# Fitting a nanobody to a bacterial glutaredoxin family protein

The nanobody covers a helical surface of its target, a bacterial glutaredoxin family protein. Leucine, valine and proline side chains form a hydrophobic patch there, bordered by positively charged arginines.

Target sequence: MTGSPHITFVTRDRCSICEDLHERVLAHTKRLGIDVVTVDVDTDPALLERYGHTVPVLLRADGTVLAAGRVSTPSLLVALVAAKRSNR

Starting nanobody: QVQLAETGGGLVQPGGARTLSCAASESVQNLIIIGWYRQAPGKPRELVAEINFRGGLTYGDSLKGRFTISRDNAANTVNLQMNNLAPEDTALYYCNAYFYLDGIFDEYWGQGTQVTVSS

Every structure and change in binding described here comes from a prediction, with nothing measured. Residues are numbered sequentially along each chain, without an antibody numbering scheme.

At the start, the binder's three loops, CDR1 to CDR3, lie over target Leu32, Pro74, Leu77, Val78 and Val81. At the rim, binder Glu50 and Asp106 form salt bridges with target Arg85 and Arg31. Each design makes one or more swaps in the binder's parent sequence, the best so far, and is compared with it.

## Design 1: Y98R

The predicted effect of Y98R, in CDR3, is strongly negative. Tyr98 rests against target Val81, whereas the arginine variant has no reliable pose. Trading a ring for a positive charge probably suits neither that valine nor the nearby target Arg85.

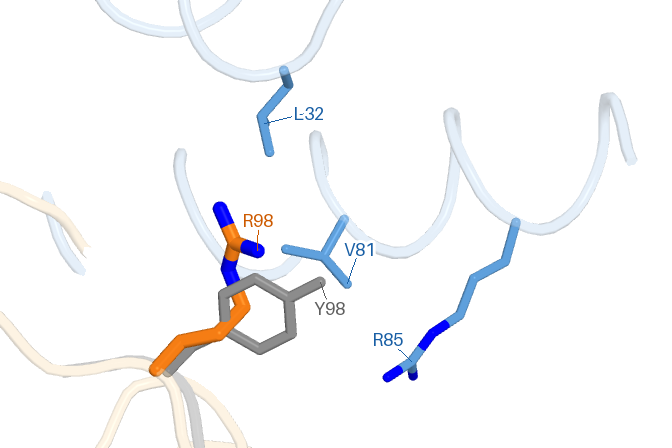
Y98R overlaid on the parent's pose, with the old side chain gray, the new one orange, and target Leu32, Val81 and Arg85 blue. Throughout, dashed lines are the polar contacts of just the one model drawn; only those that persist from model to model count as bonds in the text.

## Design 2: I32S

With I32S in CDR1, the modelled interface improves. Ile32 touches target Pro74, Leu77 and Val78, while serine makes no lasting contact. Elsewhere, binder Leu31 reaches target Pro74, Glu50 packs against target Arg85 and Tyr98 meets target Leu32, although Phe53 leaves target Ser75. The smaller side chain may let its neighbors settle. This design becomes the parent sequence.

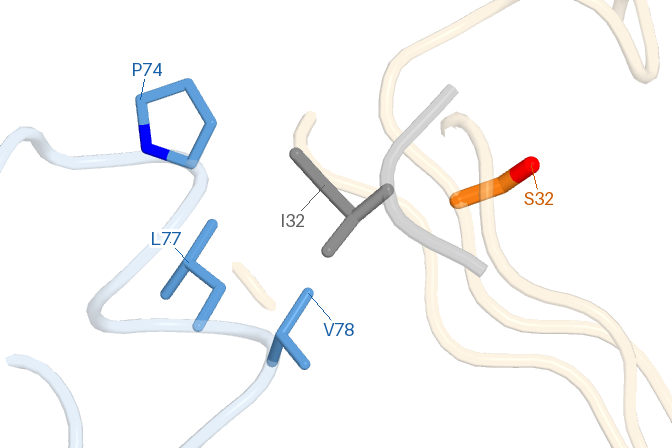
I32S beside target Pro74, Leu77 and Val78.

## Design 3: I33V, I104W, F105L

I33V in CDR1, with I104W and F105L in CDR3, is disfavored by the calculation. Trp104 adds target Ala27 to its contact with Arg31, but Val33 loses target Val78 and Leu105 loses target Val81. The salt bridge from binder Glu107 to target Lys84 also goes. Thinner coverage of the patch may outweigh the gain at its edge.

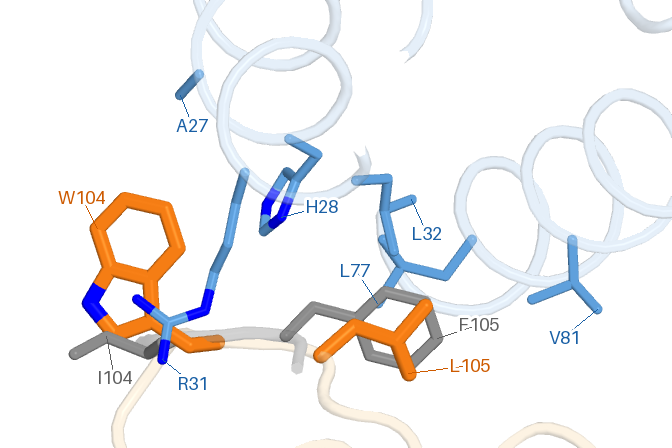
F105L and I104W near target Ala27, Arg31, Leu32, Leu77 and Val81.

## Design 4: Y98I, Y100F, F105Y

Under the CDR3 swaps Y98I, Y100F and F105Y, the modelled interface deteriorates sharply. In the parent, Tyr98 covers target Leu32 and Val81, Tyr100 covers His28, Thr73 and Leu77, and Phe105 covers Leu32, Leu77 and Val81. No dependable pose remains, perhaps because so much of the hydrophobic core changes at once.

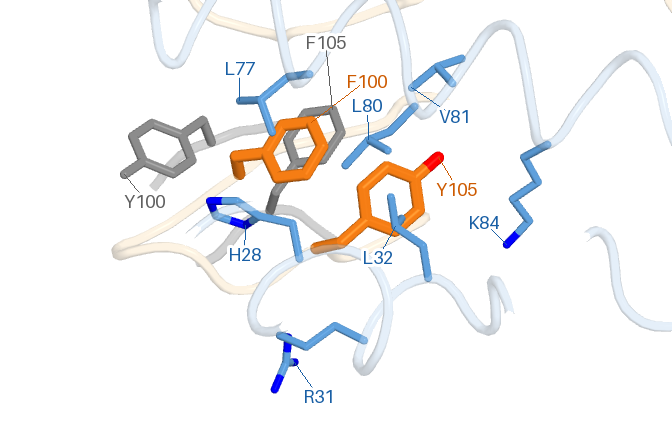
Y100F and F105Y overlaid on the parent's pose near target His28, Leu32, Leu77 and Val81.

## Design 5: L31Y, N52K, F105Y

L31Y, N52K and F105Y, one in each loop, have a strongly negative predicted effect. In the parent, binder Leu31 lies on target Pro74 and Leu77, and Asn52 grazes target Val78. The variant's placement is uncertain. A charge beside that valine, or a hydroxyl among the hydrophobic partners of Phe105, could be costly.

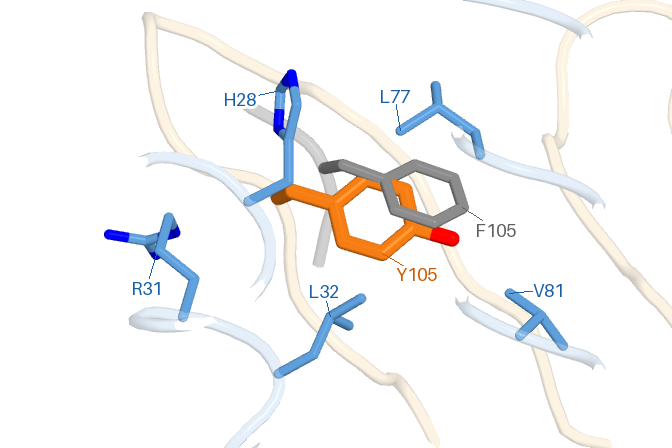
F105Y overlaid on the parent's pose near target Leu32, Leu77 and Val81.

## Design 6: Y98W

The single CDR3 swap Y98W is heavily disfavored by the calculation. Tyrosine fits against target Leu32 and Val81, but tryptophan yields no trustworthy pose. The larger ring may be hard to accommodate among this parent's side chains.

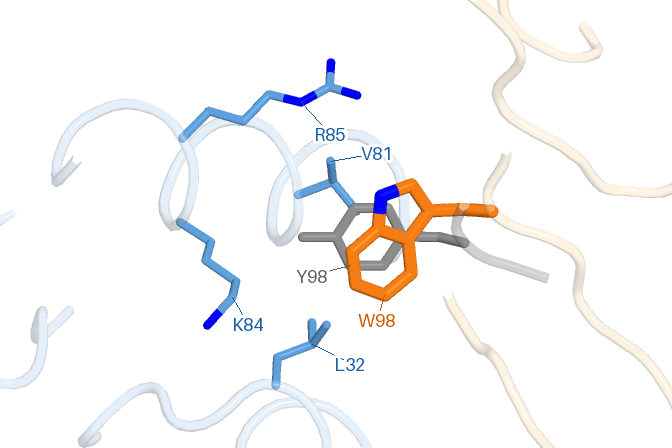
Y98W near target Leu32, Val81, Lys84 and Arg85.

## Design 7: F53T, I104L, F105R

Combining F53T in CDR2 with I104L and F105R makes the modelled interface deteriorate badly. The parent's Phe53 covers target Pro74 and Val78, and Ile104 leans on target Arg31. The variant finds no convincing pose, plausibly because it removes rings from the patch and brings a positive charge into it.

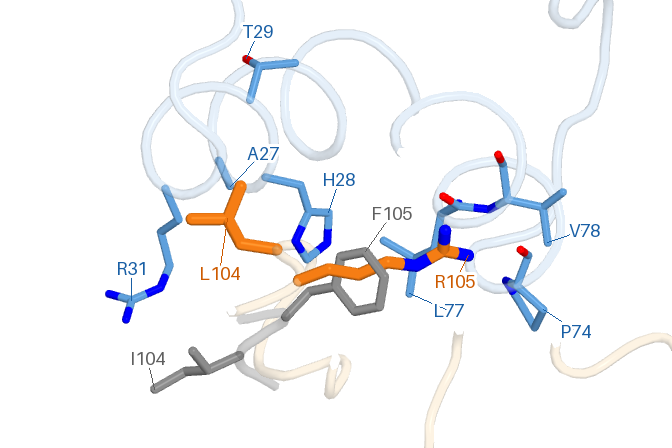
F105R and I104L overlaid on the parent's pose near target His28, Arg31 and Leu77.

## Design 8: L31D, F53V, D106L

For L31D, F53V and CDR3's D106L, the predicted effect is strongly negative. The pose is unresolved, but the chemistry looks mismatched. An acid replaces the leucine on target Pro74 and Leu77, a leucine replaces the acid paired with target Arg31, and valine offers less surface than Phe53.

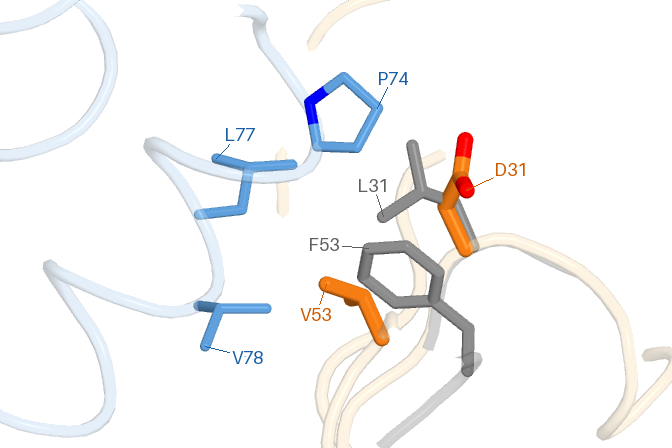
L31D and F53V overlaid on the parent's pose near target Pro74, Leu77 and Val78.

## Design 9: I33V, R54K, F105L

The calculation strongly disfavors I33V and F105L combined with R54K in CDR2. In the parent, Arg54 touches and hydrogen bonds to target Ser75, while Ile33 and Phe105 both meet target Val81. Each swap is fairly conservative, yet no reliable pose emerges. The contacts do not explain so large a drop.

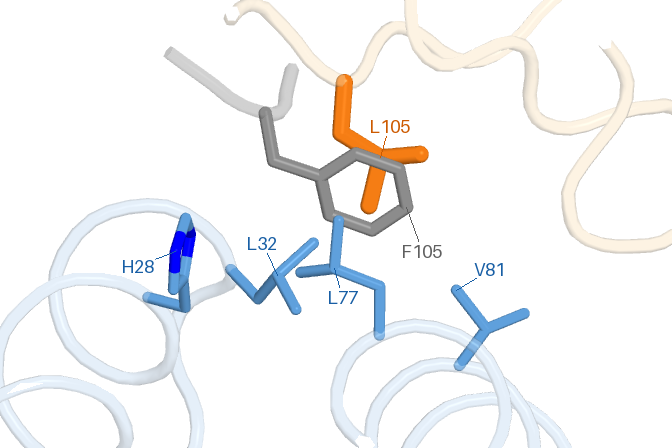
F105L near target His28, Leu32, Leu77 and Val81.

## Design 10: F105L

On its own, F105L leaves the modelled interface about level. Leucine keeps target Leu32 and Leu77 but misses Val81. Binder Tyr37, in the framework, and Tyr98 gain hydrogen bonds to target Arg88, while Glu107 loses target Lys84. The setbacks in designs 3 and 9 therefore seem to require the accompanying swaps. The parent sequence stays.

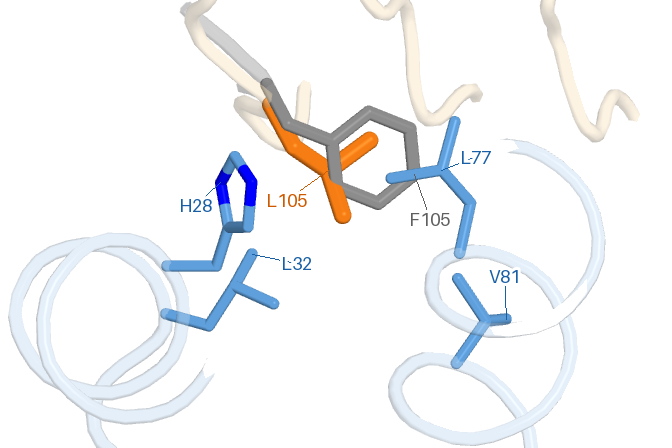
F105L, as the only swap, near target His28, Leu32, Leu77 and Val81.

## Design 11: L31F, F53Y, D106E

With L31F, F53Y and D106E, the modelled interface deteriorates severely. Binder Leu31 and Phe53 share target Pro74 in the parent, and Asp106 pairs with target Arg31. All three replacements are larger, so crowding is possible, but without a credible pose the cause stays open.

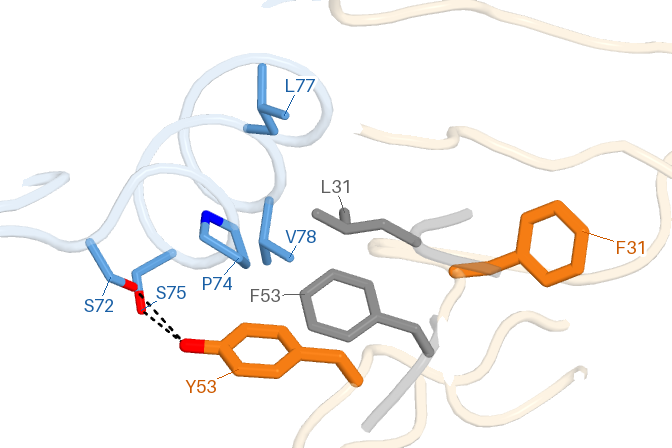
F53Y and L31F near target Pro74, Ser75, Leu77 and Val78.

## Design 12: S32I, R54F, F105L

Together, S32I, R54F and F105L have a positive predicted effect. The restored Ile32 meets target Leu77 and Val78. Phe54 gives up arginine's hydrogen bond but spreads over target Pro74, Ser75 and Val78, and Leu105 holds target Leu32 and Leu77. Binder Leu31 withdraws from target Pro74, Ile33 and Phe53 leave target Val78, and Tyr98 gains target Arg85.

A ring over this end of the patch is a plausible advantage, though R54F is never tested alone. All three swaps pass into the new parent sequence.

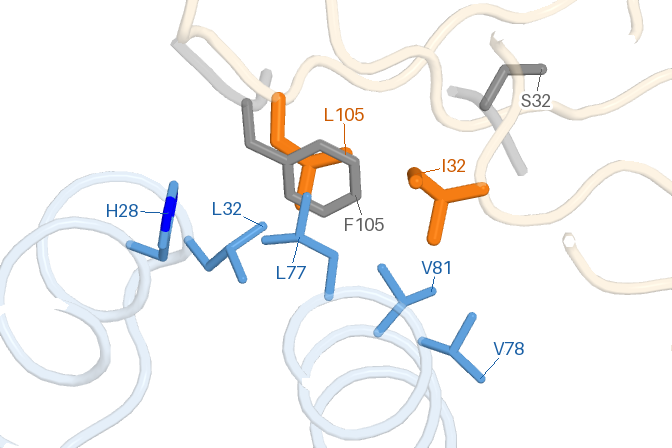
F105L and S32I near target Leu32, Leu77, Val78 and Val81.

## Design 13: L31M, F54K, G56V

The predicted effect of L31M, with F54K and G56V in CDR2, is roughly neutral. Binder positions 31 and 56 make no steady contact before or after, and Lys54 only brushes target Ser75. However, Ile32 picks up target Pro74 and Phe53 takes over Ser75 and Val78, which may compensate for the lost ring. The parent sequence is kept.

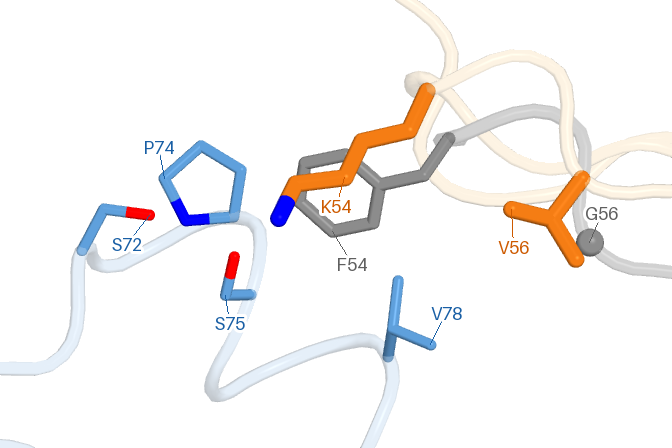
F54K and G56V near target Pro74, Ser75 and Val78.

## Design 14: Y100R, D106E, E107I

Y100R, D106E and E107I, all in CDR3, are strongly disfavored by the calculation. The parent's Tyr100 lies on target His28, Thr73 and Leu77, while Asp106 and Glu107 form salt bridges with target Arg31 and Arg88. No secure pose survives. Adding a positive charge and removing a negative one probably suits this basic rim poorly.

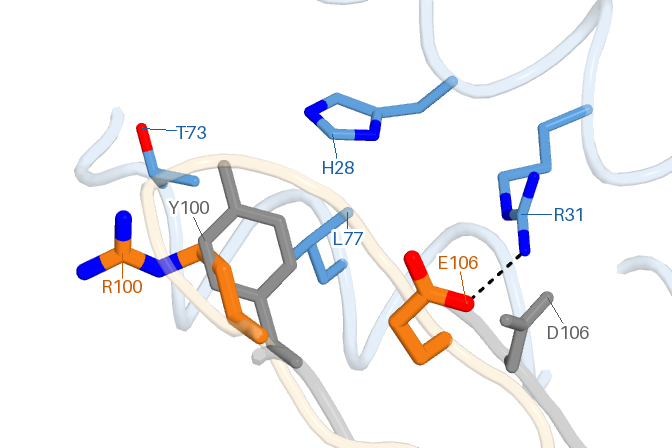
Y100R and D106E overlaid on the parent's pose near target His28, Arg31, Thr73 and Leu77.

## Design 15: I33V, F54K, L105F

The modelled interface deteriorates with I33V, F54K and L105F. Val33 adds target Val78, and Phe105 regains target Val81 and makes a backbone hydrogen bond to target Arg31. Lys54 hydrogen bonds to target Ser75, and its neighbors again fill in for the ring. Against this, Tyr100 loses target His28 and Ile104 loses target Arg31. Those losses may matter, but the contacts give no clear explanation.

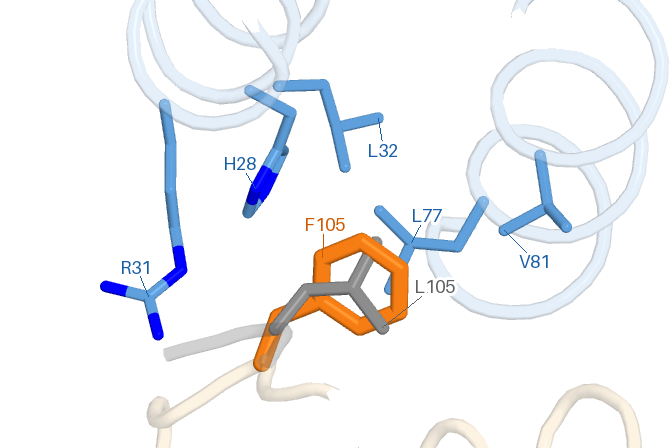
L105F near target His28, Arg31, Leu32, Leu77 and Val81.

## Design 16: I33Q, Y98W, F99I

I33Q, with Y98W and F99I in CDR3, is favored by the calculation. Gln33 keeps isoleucine's contact with target Val81, and position 99 has no steady contact either way. Trp98 spans target Leu32, Val81 and Lys84, where tyrosine touched Val81 and Arg85. Binder Tyr37 gains a hydrogen bond to target Arg88.

The contrast with design 6 suggests that tryptophan depends on its surroundings. The smaller Leu105 or the changes at 33 and 99 may make room. This design becomes the parent sequence.

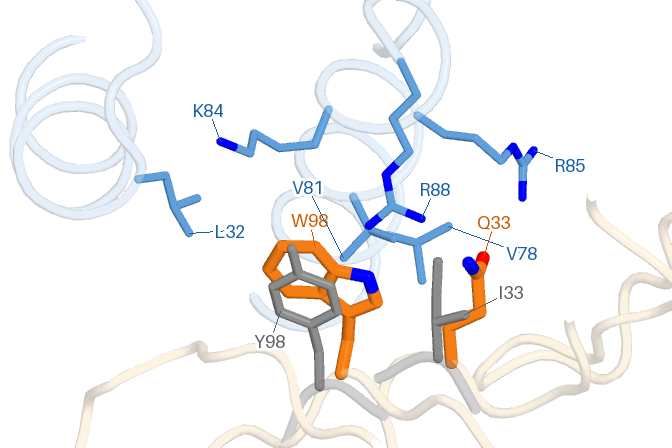
Y98W and I33Q near target Leu32, Val81, Lys84 and Arg85.

## Design 17: I32S, E50S, N52T

Pairing I32S with the CDR2 swaps E50S and N52T has a strongly negative predicted effect. The binder adopts a different pose, with Ser32 on target Val39 and Thr52 on target Thr38, away from their former site around Val78. Ser50 has no steady partner. Since I32S helped earlier, losing Glu50's salt bridge to target Arg85 is a reasonable suspect, though unproven.

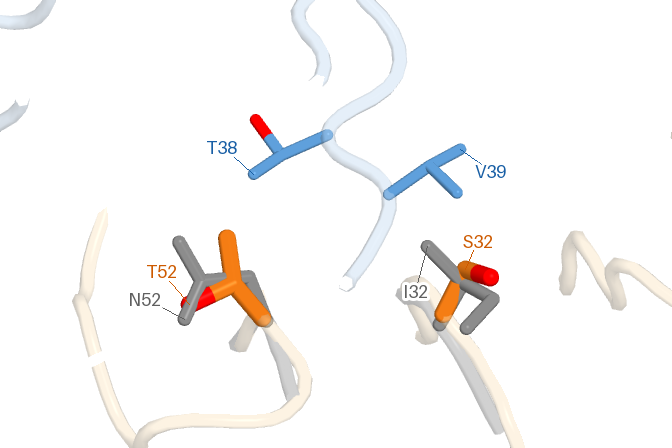
I32S and N52T near target Thr38 and Val39, with the old binder overlaid on the new pose.

## Design 18: I104W

I104W leaves the modelled interface essentially unchanged. Both side chains rest on target Arg31, so the extra bulk appears to add little at this edge. The swap is not carried forward.

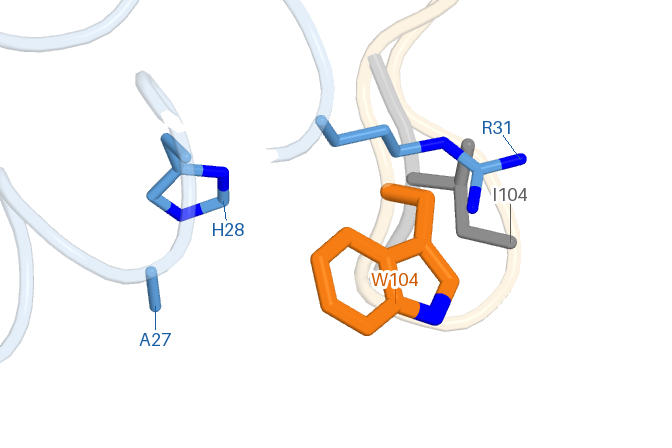
I104W near target Ala27, His28 and Arg31.

## What the predictions favor

Design 16 is the best overall, carrying I33Q, R54F, Y98W, F99I and F105L. Its modelled interface is much improved over the start, although the prediction is only moderately certain.

Final nanobody: QVQLAETGGGLVQPGGARTLSCAASESVQNLIQIGWYRQAPGKPRELVAEINFFGGLTYGDSLKGRFTISRDNAANTVNLQMNNLAPEDTALYYCNAWIYLDGILDEYWGQGTQVTVSS

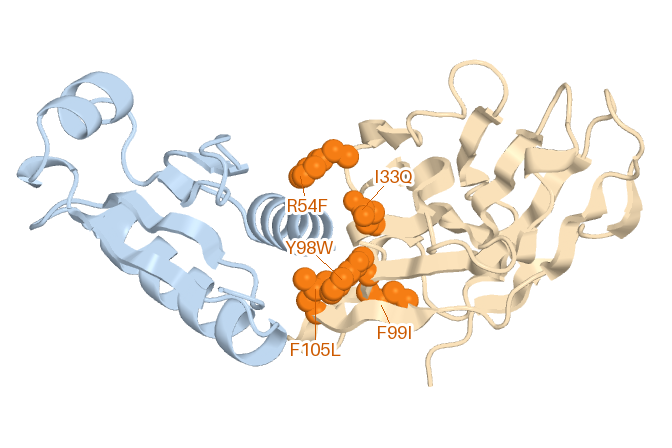
The final complex, with the target pale blue, the binder pale orange and side chains that differ from the start as orange spheres.

The predictions favor hydrophobic cover across the target's helical patch. Binder Ile32, Phe53 and Phe54 serve the end formed by target Pro74, Leu77 and Val78, while Trp98, Tyr100 and Leu105 cover the area around target His28, Leu32, Leu77 and Val81. Position 105 accepts leucine or phenylalanine, and 104 accepts isoleucine or tryptophan. Position 98 suits an aromatic ring, with tryptophan favored only alongside other changes.

At the rim, the favored designs keep acids at binder positions 50, 106 and 107, which in the final model face target Arg85, Arg31 and Arg88. The clearest thing to avoid is arginine at 98. Arginine at 100 or 105, tyrosine at 105 and removal of the rim acids also accompany large predicted losses, though only in combined swaps.